Interviewer: The target is a bacterial NIPSNAP domain-containing protein: MSAEVKTLDELAVGRTVELKIYQVKDGRWSEFLRCWRAVAALRQAAGFCIDFAVADVPGRRFIWAVSTASDFTEENVKYLSGDDRRAANVISDFIERFEIPKVIEIPIAPKNDGRP

The starting binder is this nanobody: QVQLQESGGGLVQAGGSLRLSCAVSGSLSNLIYVDWYRQAPGKQRELVASLIRDGSTKYADSVKGRFTITRDNAKNTVYLQMNSLKPEDTAVYYCHAAGLFRSRYTTDGPYWGQGTQVTVSS

Computed backbone of the complex, before any changes:
């Protein structure tokens, strides 16, 4: 039995996640992480979920994702305009470059085997 | 790639004027905010002027009455008019903005420009 592939139209109704891909400046991981923890706390206080956060140490990349159960656009406008978040812009001093695409969550069916 | 482009910096005599531009590649109709920051050598980056979605503005005390932030929606550009410039205004000026690209697939920001140098000589 072949796996069914969802159409692009079905992907348009999936949950939106904001993916953040930072290239961290050489030798600045400690400063970056300190600032990132402050940003992460502000995201959580604003009602966002942090879906994951990972460090690609050899590549000096930090990759994380945020989402919300509410309307993402409305909540993001409130969040970005806040004075506390704008004060946390100091994190940019430790980032060489970044990408922030909005992506669609792809549901993963559970495996048909036991749990590990 | 940079979504914000500053221009209009340069060398000017004290008492002179400059107008900085922040050209955006999106639409200002989606604007959440545009801030102008400056950073002098050896100093922390400081907020100079803000323009918020509702049209309200805010200025640092050191520039009130001398600097004016405005926008031109037709040109997708935000301006910082700087009058009565002083040597202490010498810095790299950055625009910083959110809400310039809004869609299901494009983030609201925030984004930084690359900066433009302003040098005020006595």
């Amino acid at each position: 039995m072949s796996a069914e592939v969802k159409t692009l139209d079905e992907l348009a109704v999936g949950r939106t996640v904001e993916l953040k891909i930072y290239q961290v400046k050489d030798g600045r991981w400690s400063e970056f992480l300190r600032c990132w923890r402050a940003v992460a706390a502000l995201r959580q206080a604003a009602g966002f979920c942090i879906d994951f956060a990972v460090a690609d140490v050899p590549g000096r990349r930090f990759i994380w994702a945020v989402s919300t159960a509410s309307d993402f656009t409305e909540e993001n406008v409130k969040y970005l305009s806040g004075d506390d978040r704008r004060a946390a812009n100091v994190i940019s001093d430790f980032i060489e470059r970044f990408e922030i695409p909005k992506v669609i969550e792809i549901p993963i069916a559970p495996k048909n085997d036991g749990r590990p | 790639q940079v979504q914000l482009q500053e221009s209009g910096g340069g060398l000017v005599q004290a008492g002179g004027s400059l107008r900085l531009s922040c050209a955006v590649s999106g639409s200002l109709s989606n604007l959440i905010y545009v801030d102008w920051y400056r950073q002098a050598p050896g100093k922390q980056r400081e907020l100079v002027a803000s323009l918020i979605r509702d049209g309200s503005t805010k200025y640092a005390d050191s520039v009130k009455g001398r600097f004016t932030i405005t926008r031109d929606n037709a040109k997708n550009t935000v301006y910082l008019q700087m009058n009565s410039l002083k040597p202490e205004d010498t810095a790299v000026y950055y625009c910083h903005a959110a809400g310039l690209f809004r869609s299901r697939y494009t983030t609201d920001g925030p984004y930084w420009g690359q900066g433009t140098q302003v040098t005020v000589s006595s």

Where do they meet?

Designer: Along a helical stretch of the target, including Val77, Leu80, Arg86 and Asn89, and beside it around Phe98 and Ile100. The nanobody's CDR1 and CDR2 loops face the helices, while CDR3 extends to the neighboring strands. Numbering is sequential along each chain, with no antibody scheme. All structures and binding effects here are computed estimates that experiments would have to confirm. Each round mutates the template, the best design so far, and is compared with it.

Interviewer: What does Y33D in CDR1 do?

Designer: It ranks lower. Tyr33 rests against the target's Leu80 and Arg86, whereas the variant has no reliable pose. Aspartate could complement arginine's charge, but it probably cannot replace the ring's broad packing surface.

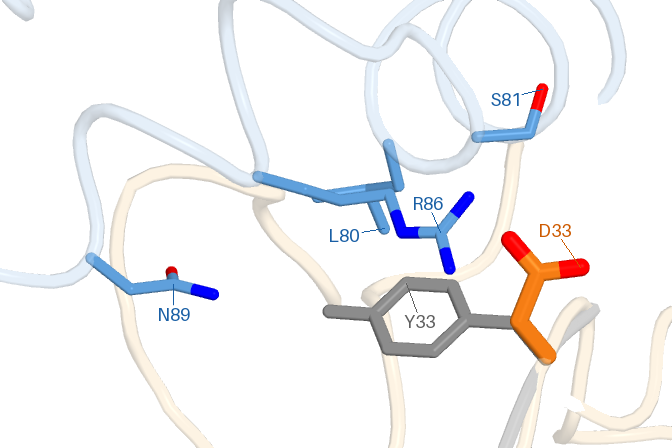
Y33D overlaid on the template's pose near target Leu80 and Arg86, with the old side chain gray, the new one orange and target residues blue. The close-ups each come from a single predicted structure, whose polar contacts are dashed; the text counts only contacts that most of the models share.

Interviewer: And S103I with P110A, both in CDR3?

Designer: The pair comes out behind in the prediction, without a dependable pose. Ser103 has no lasting contact to lose, but Pro110 lies against target Leu80. Alanine may sacrifice that packing and some loop stiffness, though either mutation could be responsible.

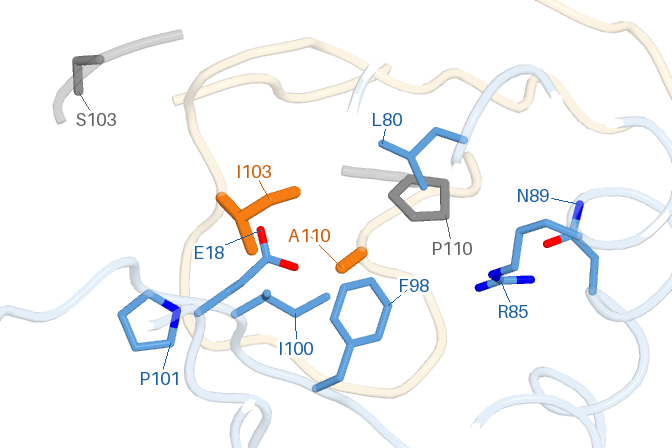
S103I and P110A overlaid on the template's pose, with target Leu80, Phe98 and Ile100.

Interviewer: What about Y33D together with S103G?

Designer: That is less likely to bind, by the model, and its placement is uncertain. Losing the tyrosine against target Leu80 and Arg86 already hurts alone, and glycine at the noncontacting position 103 brings no rescue.

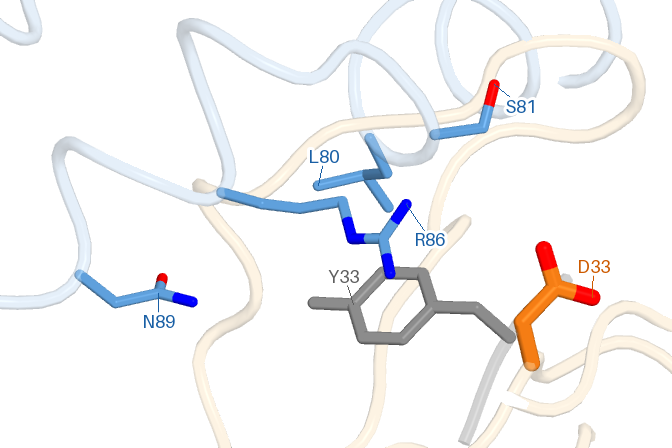
Y33D overlaid on the template's pose beside target Leu80 and Arg86.

Interviewer: How do D35E in CDR1 and D108W in CDR3 fare?

Designer: They rank higher and become the template. Asp35 forms a salt bridge with target Arg86, and the longer glutamate reaches Arg85 too. Trp108 gives up aspartate's hydrogen bond to target Asn76 and finds no stable partner. The pose shifts, with binder Thr107 leaving target Ile100 for Leu80. The extra charge pairing plausibly helps, but this round cannot separate the mutations.

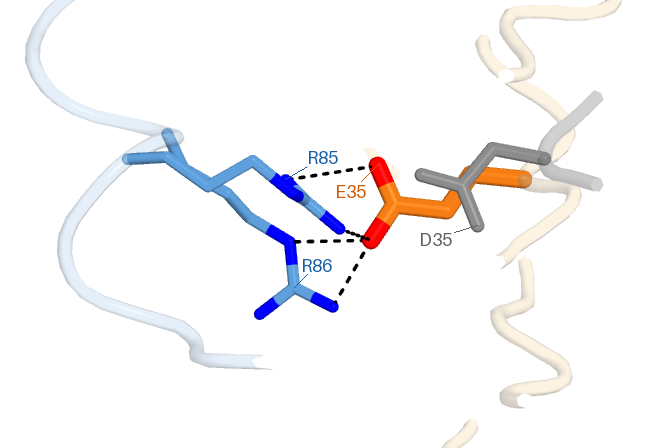
D35E with the target's Arg85 and Arg86.

Interviewer: What happens with I52L and R53M in CDR2?

Designer: The design falls far behind in the prediction, and no clear pose emerges. In the template, Ile52 grazes target Ser81 and Arg53 leans on Val77. Both replacements could pack in principle, so these contacts don't explain the drop.

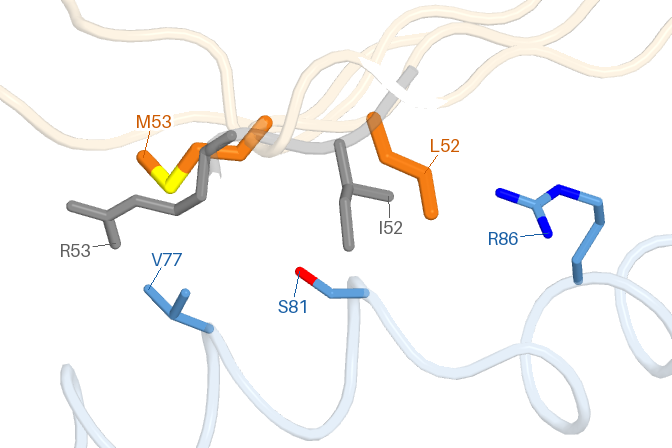
I52L and R53M near target Val77, Ser81 and Arg86.

Interviewer: And E35G with R53F?

Designer: They rank much lower, with no trustworthy pose. Glycine removes the acid that pairs with target Arg85 and Arg86, a plausible cost. But the arginine against target Val77 changes too, so the blame is unassigned.

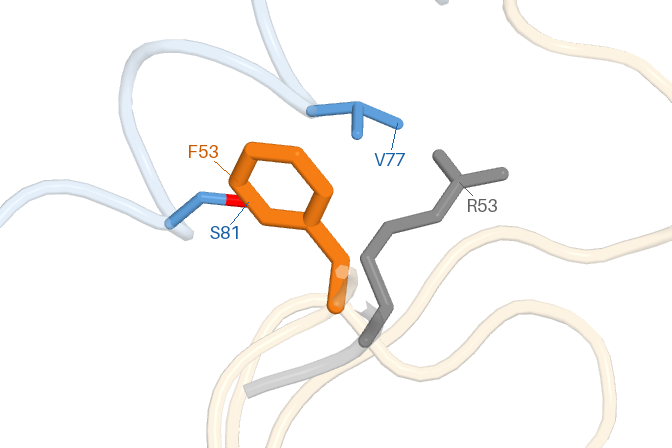
R53F overlaid on the template's pose by target Val77 and Ser81.

Interviewer: How about H96R and Y105R in CDR3?

Designer: By the model, binding is far less likely. His96 brushes target Asn89, and Tyr105 hydrogen-bonds through its backbone to Thr73; the variant cannot be placed reliably. Added positive charge may be unwelcome near the target's arginines.

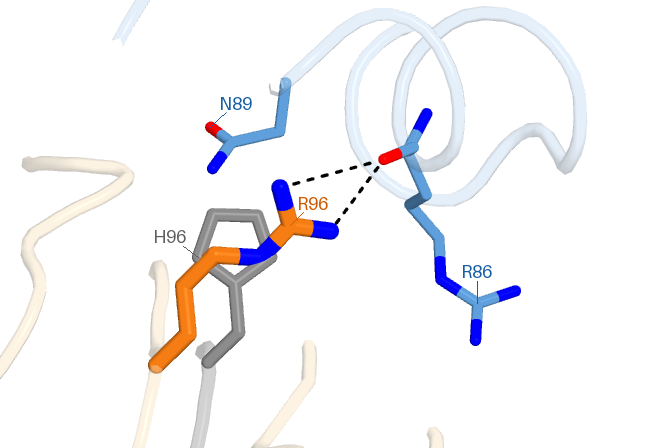
H96R near target Arg86 and Asn89.

Interviewer: What does R104G do in that same loop?

Designer: It comes out ahead in the prediction and is carried forward. Arg104 lies against target Lys102, while glycine only skims Thr73. Removing a positive charge beside another may help, as may a more flexible loop.

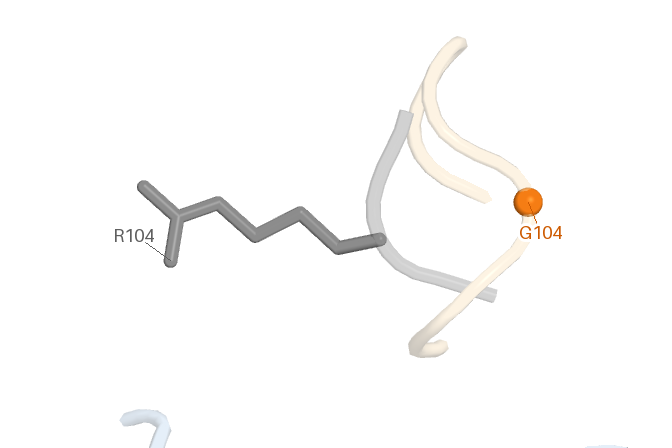
R104G, with the previous binder overlaid on the new pose and no target residue near enough to draw.

Interviewer: And R53F by itself?

Designer: It ranks far lower. Arg53 now makes only glancing contact with target Val77, and phenylalanine packs against it. That looks chemically reasonable, so the contacts leave the loss unexplained.

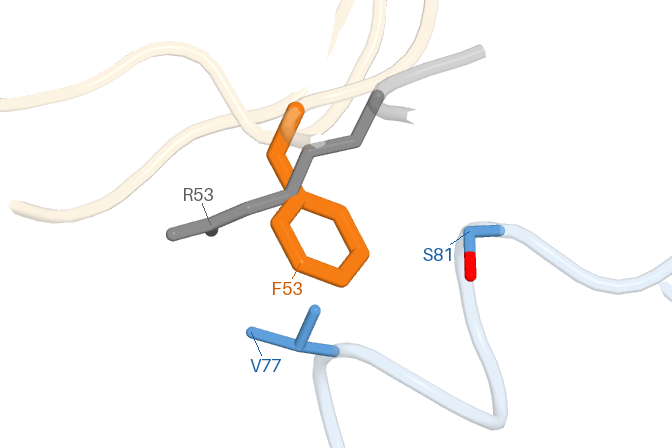
R53F beside target Val77 and Ser81.

Interviewer: What about L100R with G109D in CDR3?

Designer: That pair is much less likely to bind, by the model, and lacks a convincing pose. Binder Leu100 covers target Val77, and Gly109 sits lightly against target Ile100. Both mutations put charges beside hydrophobic side chains, which is probably costly.

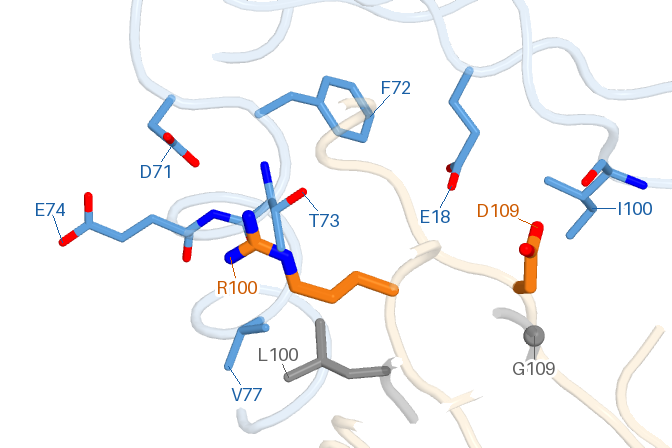
L100R and G109D overlaid on the template's pose near target Val77 and Ile100.

Interviewer: How does T107S fare, also in CDR3?

Designer: It comes out well behind in the prediction. Thr107 hydrogen-bonds to target Asn76 and packs against it and Leu80. Serine keeps the hydroxyl, yet the pose becomes uncertain, suggesting that threonine's methyl group supplies packing or steadies the loop.

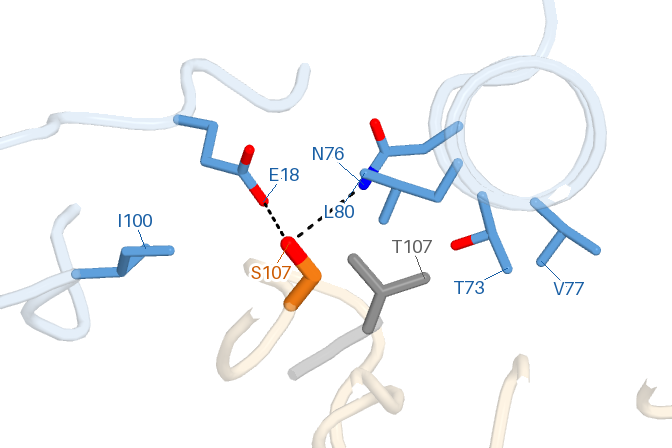
T107S with target Asn76 and Leu80.

Interviewer: And S50D in CDR2 with H96I?

Designer: Together they rank much lower. Ser50's hydrogen bond to target Arg86 becomes a salt bridge, while Ile96 loses histidine's light touch on Asn89. Binder Tyr33 and Ile52 gain contact with Arg86, and Tyr33 replaces Tyr37 in bonding to Asn89, but Tyr33 and Glu35 both lose target Arg85. A new salt bridge evidently doesn't guarantee a gain.

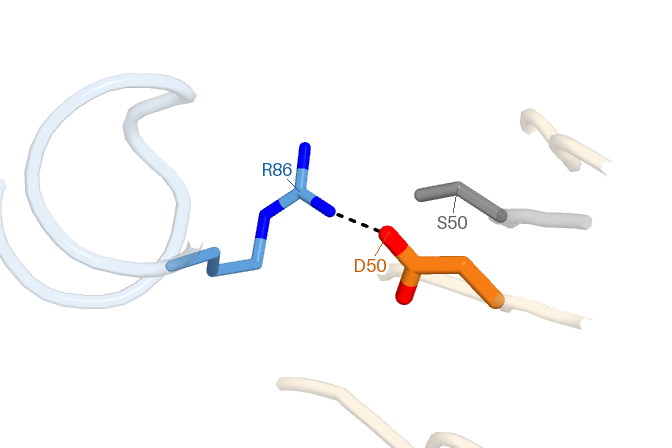
S50D beside target Arg86.

Interviewer: What if E35D restores the original aspartate?

Designer: The prediction puts it behind. The shorter acid keeps target Arg86 but loses Arg85, as does binder Tyr33. Glutamate's reach seems useful in this pose.

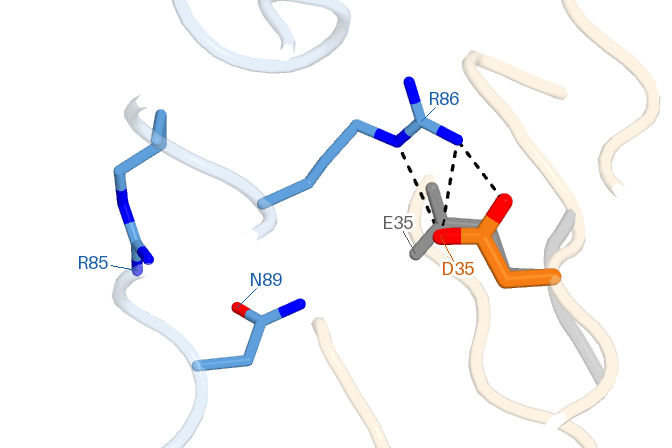
E35D with target Arg85, Arg86 and Asn89.

Interviewer: How about I32R in CDR1 with T107S?

Designer: They rank far lower and yield no dependable pose. Ile32 nestles against target Val77, Leu80 and Ser81, a largely hydrophobic patch that should suit arginine poorly. However, T107S alone causes a large drop, so arginine's share is unknown.

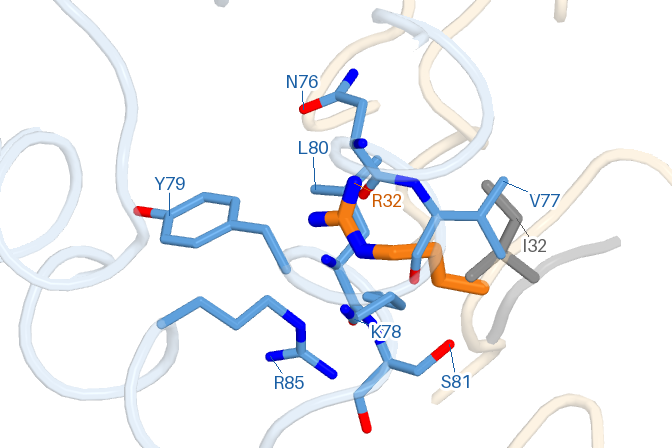
I32R overlaid on the template's pose near target Val77, Leu80 and Ser81.

Interviewer: And E35D combined with P110W?

Designer: This is more likely to bind, by the model, and becomes the template. Pro110 only grazes target Phe98, whereas tryptophan packs against Tyr22, Ser92, Ile95, Phe98 and Ile100. Asp35 again keeps Arg86 and loses Arg85. As the pose shifts, binder Tyr33 leaves target Arg85 for Arg86 and replaces Tyr37 at Asn89, while Ile52 takes over from Leu47 against Arg86. Since E35D alone hurts the same template, the gain points to the large ring filling a mostly hydrophobic patch.

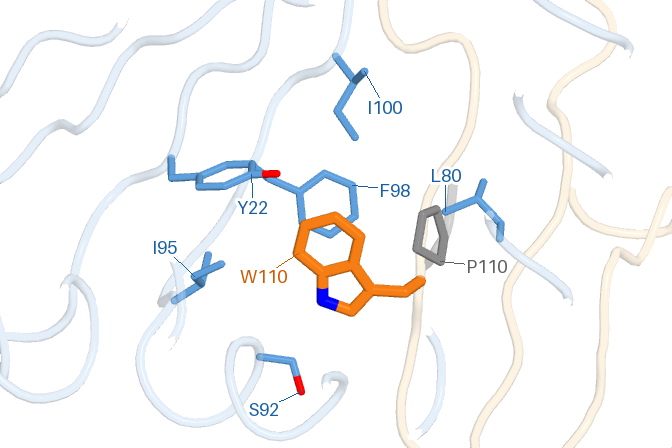
P110W among target Tyr22, Ser92, Ile95, Phe98 and Ile100.

Interviewer: What does R53F do on this template?

Designer: It ranks about level, so Arg53 stays. Phenylalanine turns a faint touch on target Val77 into packing against Val77 and Ser81, without benefit. Its earlier large penalty apparently depends on the surrounding design.

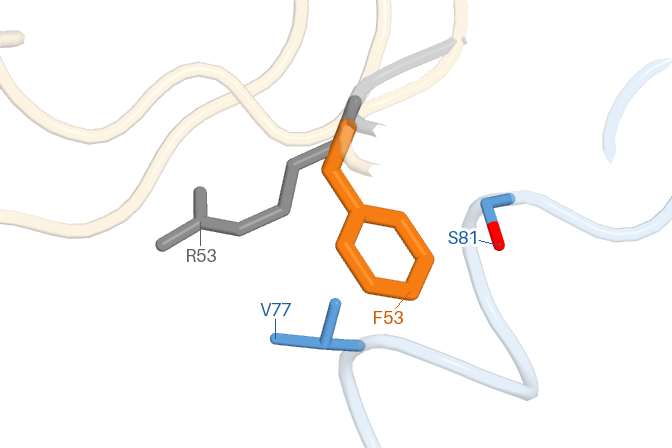
R53F next to target Val77 and Ser81.

Interviewer: And Y33K with L100P?

Designer: They come out far behind in the prediction, with no settled pose. Tyr33 packs against target Leu80 and Arg86 and hydrogen-bonds to Asn89; lysine would put like charges together. Proline removes the leucine covering target Val77 and may distort CDR3. Either could account for the loss.

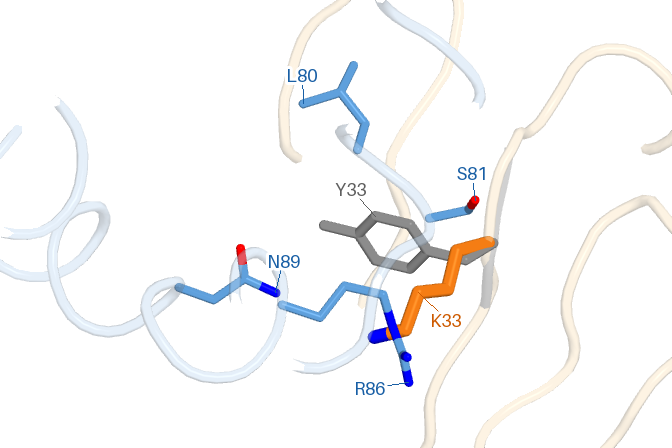
Y33K overlaid on the template's pose near target Leu80, Arg86 and Asn89.

Interviewer: Which design is best overall?

Designer: The one carrying R104G, D108W and P110W, with position 35 back to aspartate. It ranks far higher than the start, and its predicted interface is moderately confident: QVQLQESGGGLVQAGGSLRLSCAVSGSLSNLIYVDWYRQAPGKQRELVASLIRDGSTKYADSVKGRFTITRDNAKNTVYLQMNSLKPEDTAVYYCHAAGLFRSGYTTWGWYWGQGTQVTVSS

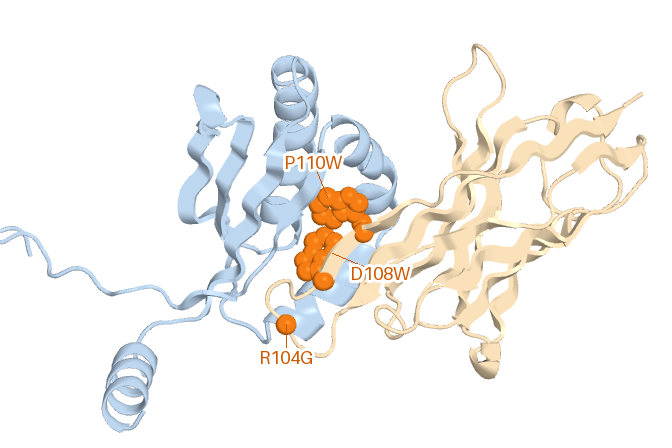
The final complex, with the target pale blue, the binder pale orange and side chains differing from the start as orange spheres.

Interviewer: So what does this target want from a binder?

Designer: The predictions favor hydrophobic cover for target Val77 and Leu80, supplied by binder Ile32, Tyr33 and Leu100, and a large aromatic at binder position 110 for the patch around target Phe98. Trp108 also ends up against target Leu80 and Ile100, hydrogen-bonding to Glu18, though its contribution is never isolated.

Around that packing, they favor an acid at binder position 35 and Ser50's hydroxyl facing target Arg86, with Tyr33 and His96 bonding to Asn89. Binder Lys58 and Arg45 form salt bridges with target Asp83 and Asp93, though no round tests them. Position 107 prefers threonine, which in the final pose bonds to target Glu18 and the backbone of Ile100, and position 104 does better with glycine than arginine.

They argue against replacing Tyr33 with a charged residue or trimming Thr107 to serine and, more tentatively, against adding charge beside hydrophobic patches or positive charge near the target's arginines.